# Mutating a nanobody against a bacterial DNA-binding protein

The surface this nanobody covers is a patch of helices and loops where arginines lie among hydrophobic side chains. It belongs to a DNA-binding protein from Betaproteobacteria, possibly a single domain of it. All structures and binding effects here are computed, and none was measured.

Target sequence: MQTNDLAEKMLKEFGPLMGGEDLRRALGYRTSAALARAARMGAVGVAVFDIPNRRGKFALTVDVAAWLTSLRNRKV

Starting nanobody: QVQLVESGGGLVQAGGSLRLSCAASGITSSIVAMGWYRQAPGKERELVAGIDVRFGSTYYADSVKGRFTISRDNAKNTVYLQMNSLKPEDTAVYYCAANDDSNDDDLYWGQGTQVTVSS

Folding the sequences together gives this model.
Amino acid sequence: MQTNDLAEKMLKEFGPLMGGEDLRRALGYRTSAALARAARMGAVGVAVFDIPNRRGKFALTVDVAAWLTSLRNRKV
Amino acid sequence: QVQLVESGGGLVQAGGSLRLSCAASGITSSIVAMGWYRQAPGKERELVAGIDVRFGSTYYADSVKGRFTISRDNAKNTVYLQMNSLKPEDTAVYYCAANDDSNDDDLYWGQGTQVTVSS
């Protein structure tokens, strides 16, 4: 799957903003606590951020897609 | 169920270098990130450097960028902190921390190693 195809598919499935269980799974964390701790340690390869009055971490879907594509390309 | 053991601390002159090591043992398969924190007397513990041990992305506090390097040994669940151009302000107890994806509470912590930088 090419980079544009993955980003388009993910945008259709998740919208422009990923959070909650969808983000956790996409970033490869078993628990939301582990994602939160990783974000505080700076040990997440995608820009994650808080939204006022909402729980958990968020990321732009296109950034997650680009990050996933970069991981695949490194292992070729 | 994870134990962290730091080593490599000591007394060093300003401008010198030290290399800290942190070995993780026990059930380490769920560790997703490791990092170094430090705490000077009368100050809060602060993050110095972090690494995603799965994918290798790194983070550095602004105060150490360009001087400190975090790295890991893939085979041994060991992380290192190479500290160059040390300053008296770097004097602190340095703690290794591990983010274990199977643990709901807090980070796992080592017992700390003292770094003292004299002028």
């Amino acid at each position: 799957m090419q980079t544009n195809d993955l980003a388009e598919k993910m945008l259709k499935e998740f919208g422009p903003l990923m959070g909650g269980e969808d983000l956790r799974r996409a970033l490869g964390y078993r628990t939301s606590a582990a994602l939160a701790r990783a974000a505080r340690m700076g040990a997440v390869g995608v820009a994650v951020f808080d939204i006022p009055n909402r729980r958990g971490k968020f990321a732009l879907t296109v950034d997650v897609a680009a990050w996933l594509t970069s991981l695949r390309n490194r292992k070729v | 169920q994870v134990q962290l053991v730091e080593s490599g601390g000591g007394l060093v002159q300003a401008g010198g270098s030290l290399r800290l090591s942190c070995a993780a043992s026990g059930i380490t398969s769920s560790i997703v990130a490791m990092g170094w924190y430090r705490q000077a007397p009368g100050k809060e513990r602060e993050l110095v450097a972090g690494i995603d041990v799965r994918f290798g992305s790194t983070y550095y506090a602004d105060s150490v960028k360009g001087r400190f390097t975090i790295s890991r040994d893939n085979a041994k669940n060991t992380v290192y902190l190479q500290m160059n151009s040390l300053k008296p302000e770097d004097t602190a107890v340095y703690y290794c921390a591990a983010n274990d994806d199977s643990n709901d509470d807090d980070l796992y912590w080592g017992q700390g190693t003292q770094v003292t930088v004299s002028s």

Residues are numbered sequentially along each chain, without an antibody numbering scheme. Initially, the binder's CDR3 loop lies along target residues Y29 to M41, while CDR2 reaches L27 to Y29, G42, A43, W67, L71 and R74. Each step mutates the running best, at first the starting nanobody, and is compared with it.

## D104W

What happens when this CDR3 aspartate becomes tryptophan?

The mutation is predicted to weaken binding. D104 only grazes target T31, A33 and R37, and the variant cannot be placed reliably on the target. Added bulk or the loss of negative charge near an arginine could be responsible.

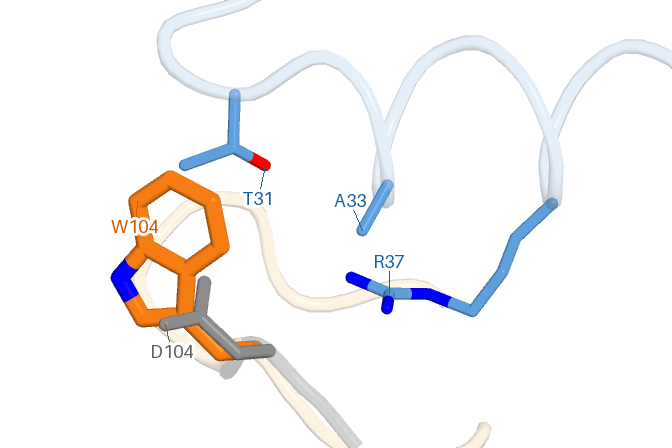
D104W beside target T31, A33 and R37, with the old side chain gray, the new one orange and target residues blue. Here and below, any dashes link polar atoms that lie close in one sampled model; the description keeps to bonds found in a majority of the models.

## S102T

Does an extra methyl group in CDR3 matter?

It is predicted to be neutral, so the running best stays. Threonine, like serine, just brushes target R30. Elsewhere, binder A33 loses its packing against target M41, apparently at little cost.

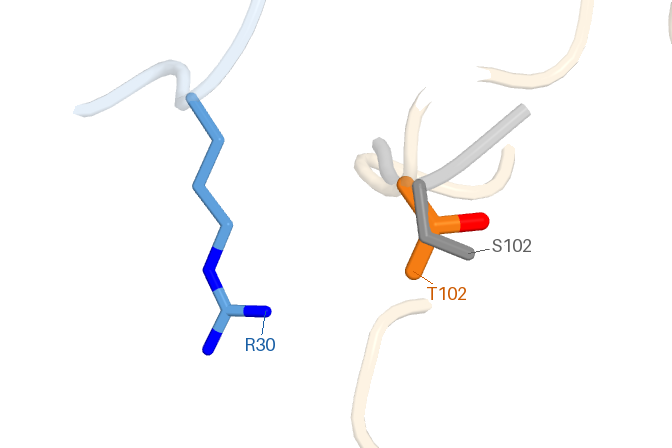
S102T near target R30.

## F55W

How does a larger aromatic ring fare in CDR2?

The modelled interaction gets weaker. F55 rests on target W67 and L71, and its backbone hydrogen-bonds to R74. Tryptophan yields no dependable pose, perhaps because its fused rings are too broad for that hydrophobic patch.

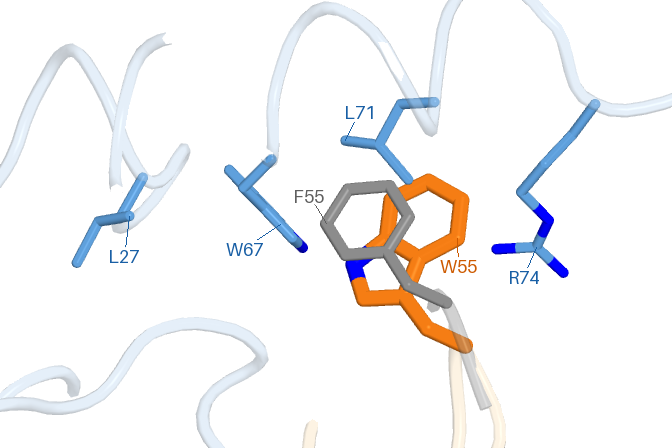
F55W with target L27, W67, L71 and R74.

## N99Y

What follows from exchanging a CDR3 amide for a phenol?

This is expected to reduce affinity sharply. N99 hydrogen-bonds to target R37 and the backbone of A34, and also packs against R37. The variant's placement is uncertain, but tyrosine is probably too long to reproduce those bonds.

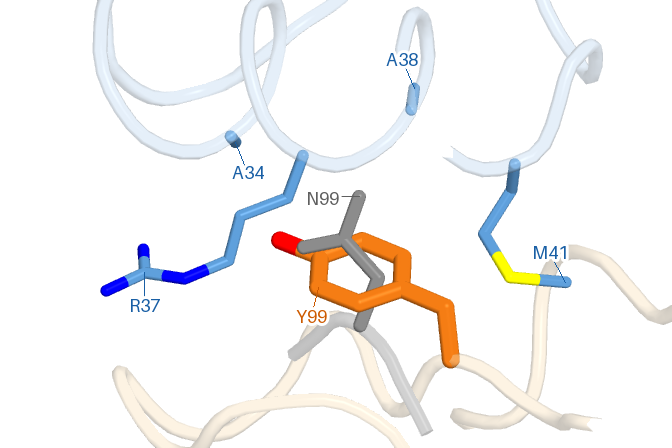
N99Y with target A34, R37, A38 and M41.

## G50R

What does arginine do in place of this CDR2 glycine?

It is predicted to be strongly deleterious. G50 lightly touches target M41, and no convincing complex emerges with arginine. A long, charged side chain may crowd the space that methionine occupies.

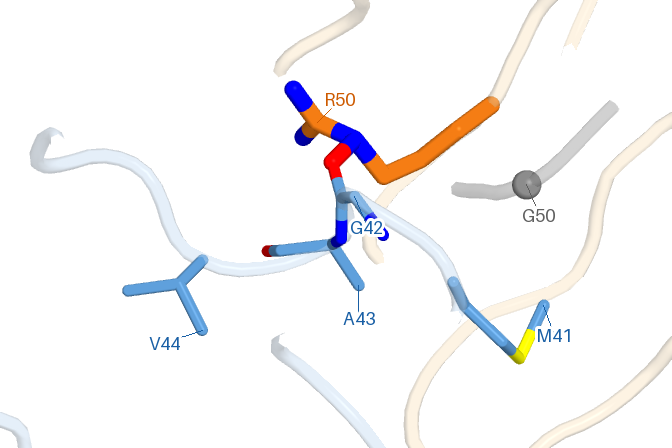
G50R with target M41, G42, A43 and V44.

## S102K

How does a positive charge at this CDR3 position affect the design?

Predicted binding is essentially unchanged, and serine stays. Lysine packs against target R30, which serine only skims, but brings like charges together. Binder D101 also loses a hydrogen bond to target T31. These effects may cancel, or this position may simply matter little.

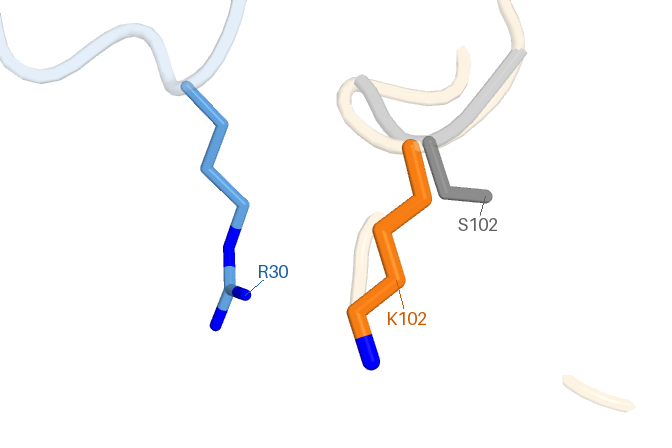
S102K near target R30.

## D52E

What comes of lengthening a CDR2 acid by one carbon?

Affinity is expected to fall. D52 packs against target A43, whereas the glutamate variant has no trustworthy pose. Since the charge is the same, the likely issue is size.

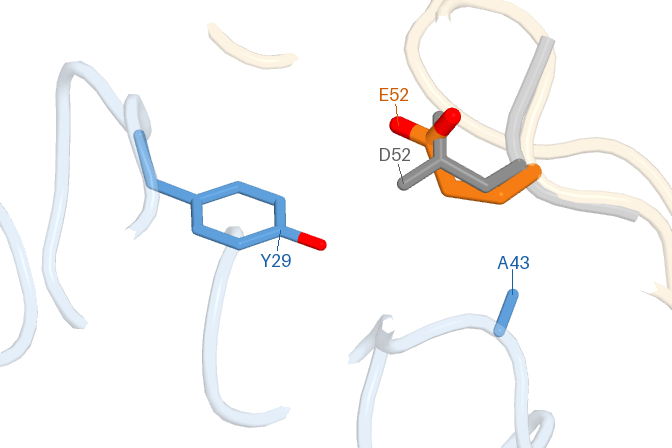
D52E with target Y29 and A43.

## I51D

What if a hydrophobic CDR2 residue becomes acidic?

The change is predicted to be deleterious. I51 scarcely meets target A43, and the variant's position on the target is unresolved. This isoleucine usually faces the nanobody's core, so a charge might unsettle the loop's base.

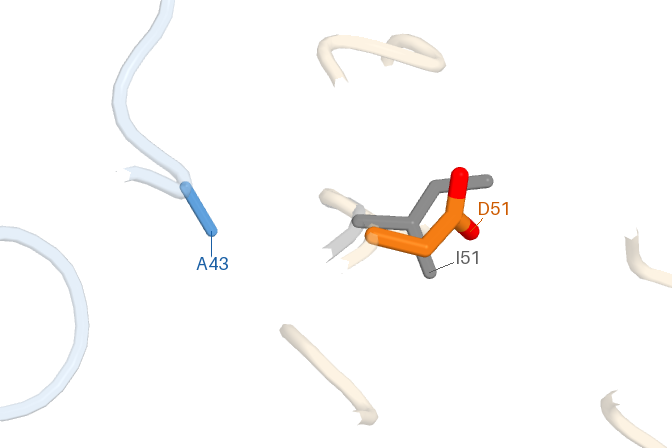
I51D near target A43.

## D106E

What comes of lengthening a CDR3 acid by one carbon?

It is predicted to strengthen binding, and D106E joins the running best. Both side chains only graze target R37, so the contacts do not explain the gain.

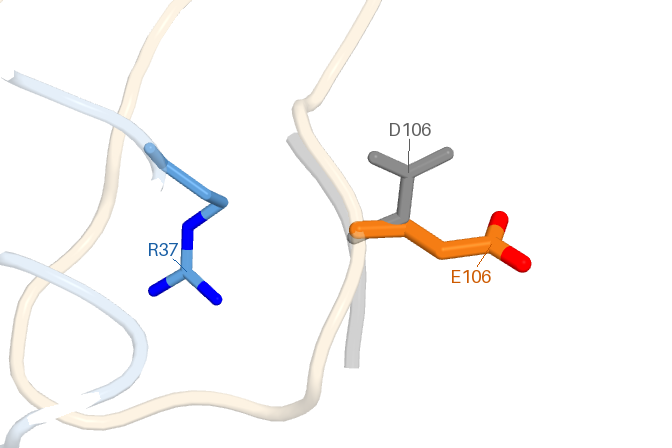
D106E near target R37.

## A97W

How does tryptophan fare at the base of CDR3?

The modelled interaction gets much weaker. A97 makes only glancing contact with target M41, and the variant cannot be positioned with confidence. As near binder G50, there may be little spare room beside this methionine.

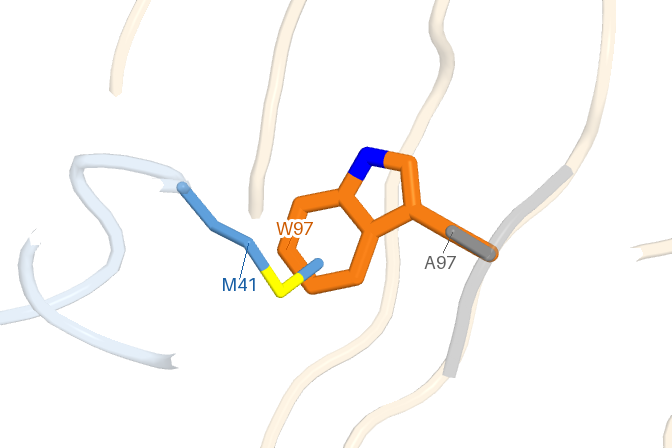
A97W laid onto the earlier design's pose, near target M41.

## S57D

What does a negative charge do at this CDR2 position?

It is expected to enhance affinity greatly, and S57D is carried forward. Serine merely brushes target V44 and G45. Aspartate packs against G45, hydrogen-bonds to W67 and forms a salt bridge with R74. A carboxylate suits both the tryptophan's ring NH and the arginine's positive charge, which probably outweighs binder N99's lost packing against target R37.

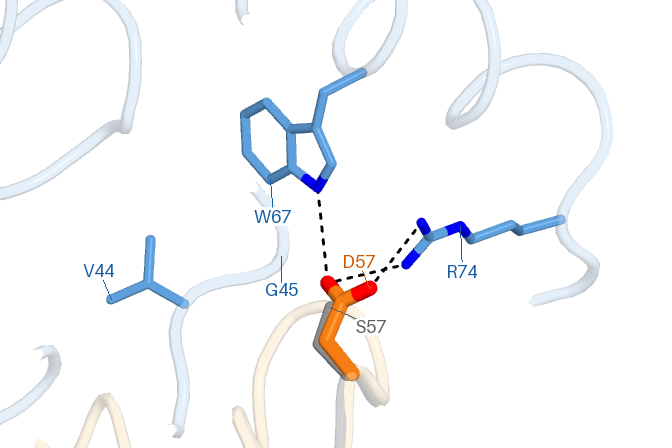
S57D with target V44, G45, W67 and R74.

## Y59S/D105A

What happens when side chains in CDR2 and CDR3 shrink together?

The pair is predicted to be beneficial, and both enter the running best. S59 keeps tyrosine's packing against target G42 and adds a hydrogen bond to its backbone, plausibly because the hydroxyl now sits on a shorter arm. A105 bonds through its own backbone to target R37, which D105 by now only grazed. Binder N99 also regains its packing against R37. Neither mutation is tested alone, so the credit cannot be divided.

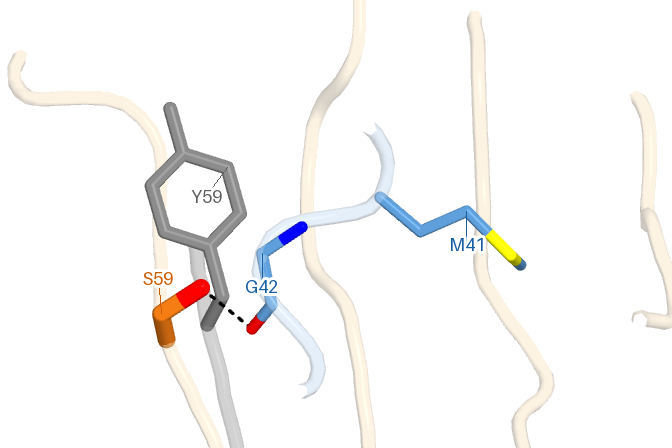
Y59S with target M41 and G42.

## S30T

Does an extra methyl group in CDR1 matter?

The modelled interaction stays about the same, and serine is retained. Either residue makes only slight contact with target R30, suggesting a position at the interface's rim.

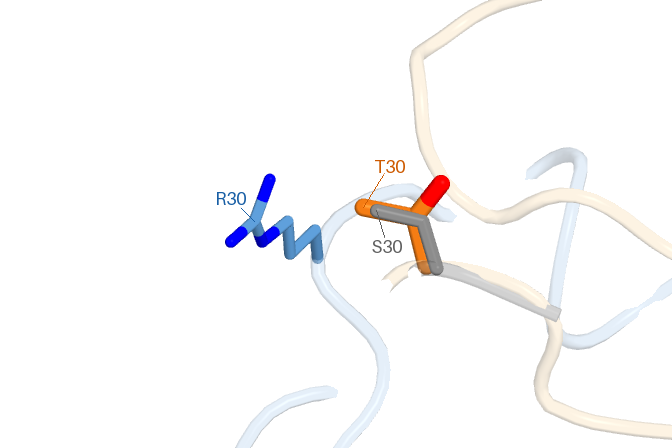
S30T near target R30.

## D57A/L107F

What results from pairing alanine in CDR2 with phenylalanine in CDR3?

Together they are predicted to weaken binding greatly. A57 gives up aspartate's bonds to target W67 and R74 and just skims V44 and G45. F107 packs against target R37 and M41, as leucine does. Elsewhere, binder D52 gains packing on target A43, while binder D101 loses a hydrogen bond to target T31. The missing carboxylate is a likely cause, though this step cannot separate the mutations.

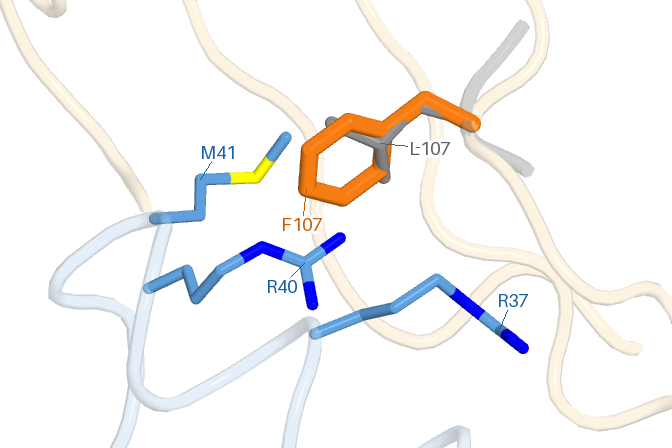
L107F with target R37, R40 and M41.

## V32F

How does an aromatic ring compare with valine in CDR1?

It is expected to reduce affinity. Both residues pack against target Y29, and binder A33 gains contact with target A38. However, binder D101 loses its hydrogen bonds to target T31, and binder A105 its backbone bond to target R37. The bulkier ring may nudge CDR3 out of place.

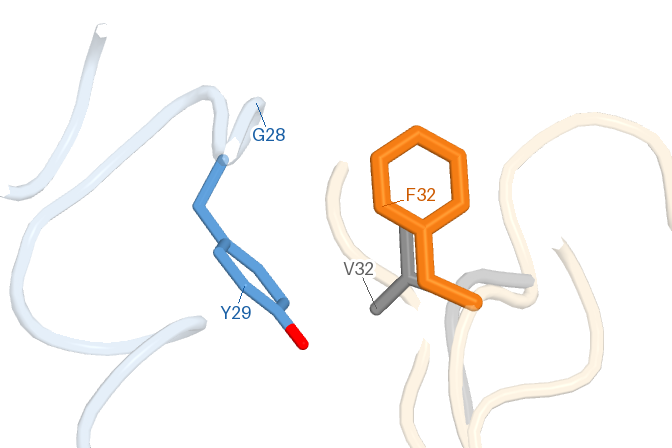
V32F with target G28 and Y29.

## D57A

What does this CDR2 alanine do on its own?

The modelled interaction gets weaker. The salt bridge to target R74, hydrogen bond to W67 and packing on G45 all disappear, supporting the carboxylate's importance. Binder D104 gains a backbone bond to target R37, while binder L107 loses its packing on target M41. The decline is smaller than with D57A/L107F, suggesting that phenylalanine added a cost in that pair.

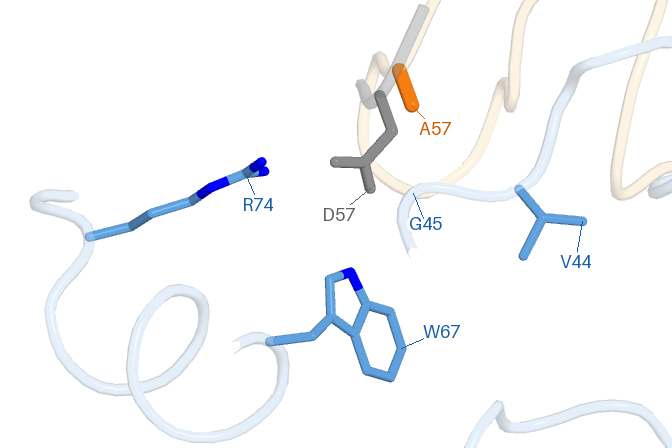
D57A with target V44, G45, W67 and R74.

## D52F

What if this CDR2 aspartate becomes aromatic?

A large loss of affinity is predicted. In the running best, D52 only lightly touches target Y29 and A43, and phenylalanine leaves no reliable pose. Together with D52E, this suggests that the position favors a short side chain, for space or loop shape.

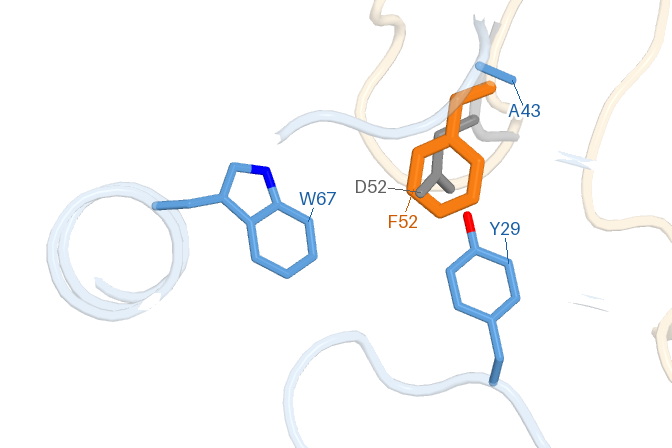
D52F with target Y29, A43 and W67.

## F55Y

What does adding a hydroxyl to this CDR2 ring do?

It is predicted to be neutral, so phenylalanine remains. Tyrosine preserves the packing on target W67 and L71 and the backbone bond to R74. Given the tryptophan result, the patch seems to prefer a single ring.

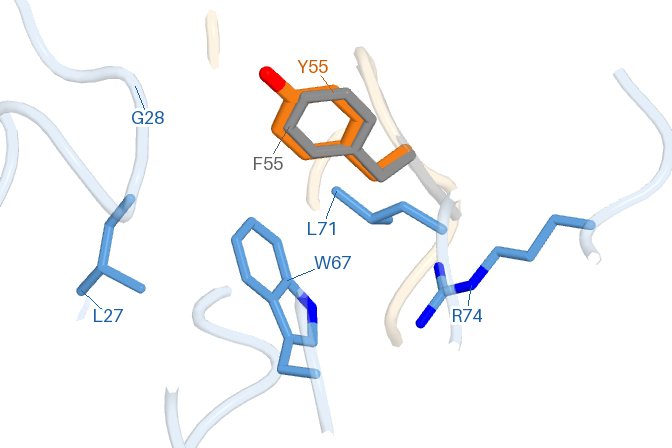
F55Y with target L27, G28, W67, L71 and R74.

## G35R/N103A

How does arginine in CDR1 combine with alanine in CDR3?

The combination is predicted to be strongly deleterious. G35 grazes target M41, and N103's backbone hydrogen-bonds to target R37. The variant has no dependable pose. Alanine could in principle keep a backbone bond, so crowding by arginine is plausible, but neither mutation is isolated.

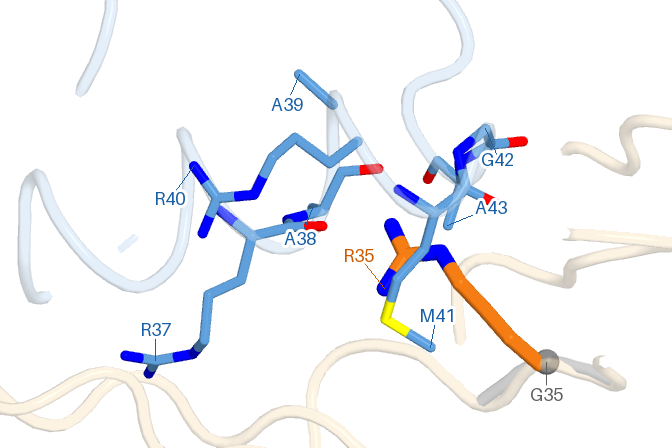
G35R laid onto the earlier design's pose, with target residues R37 through A43.

## The overall best

The best design carries S57D/Y59S/D105A/D106E. It is predicted to bind much more strongly than the starting nanobody, and its interface is modelled with confidence.

Final sequence: QVQLVESGGGLVQAGGSLRLSCAASGITSSIVAMGWYRQAPGKERELVAGIDVRFGDTSYADSVKGRFTISRDNAKNTVYLQMNSLKPEDTAVYYCAANDDSNDAELYWGQGTQVTVSS

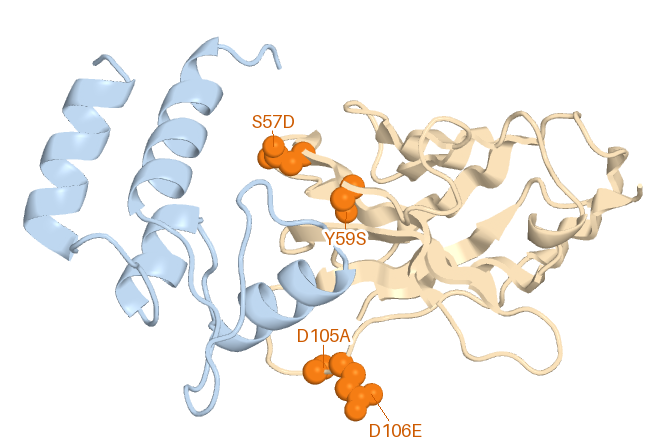
The final complex, with the target pale blue, the binder pale orange and side chains that differ from the start as orange spheres.

## What this target wants from a binder

In CDR2, the predictions favor aspartate at 57, facing target W67 and R74, and phenylalanine or tyrosine at 55, against target W67 and L71. Binder R54 hydrogen-bonds to target Y29 and the backbone of L27 and G28, though it was never varied. Serine at 59, which bonds to target G42, is favored jointly with alanine at 105.

In CDR3, they favor the compact, polar N99 against target A34 and R37. The backbones of binder residues 100, 103 and 105 also engage R37, while binder D101 bonds to target R30 and T31. Glutamate is preferred at 106, for unclear reasons. Hydrophobic packing comes from binder V32 on target Y29 and from binder L47 and L107 on target M41.

Binder positions 30 and 102 tolerate the changes tried. The predictions argue against large side chains near target M41, at binder positions 50, 97 and possibly 35 and 107. They also disfavor enlarging binder residues 32, 52 or 99, tryptophan at 55 or 104, aspartate at 51, and removing the carboxylate at 57.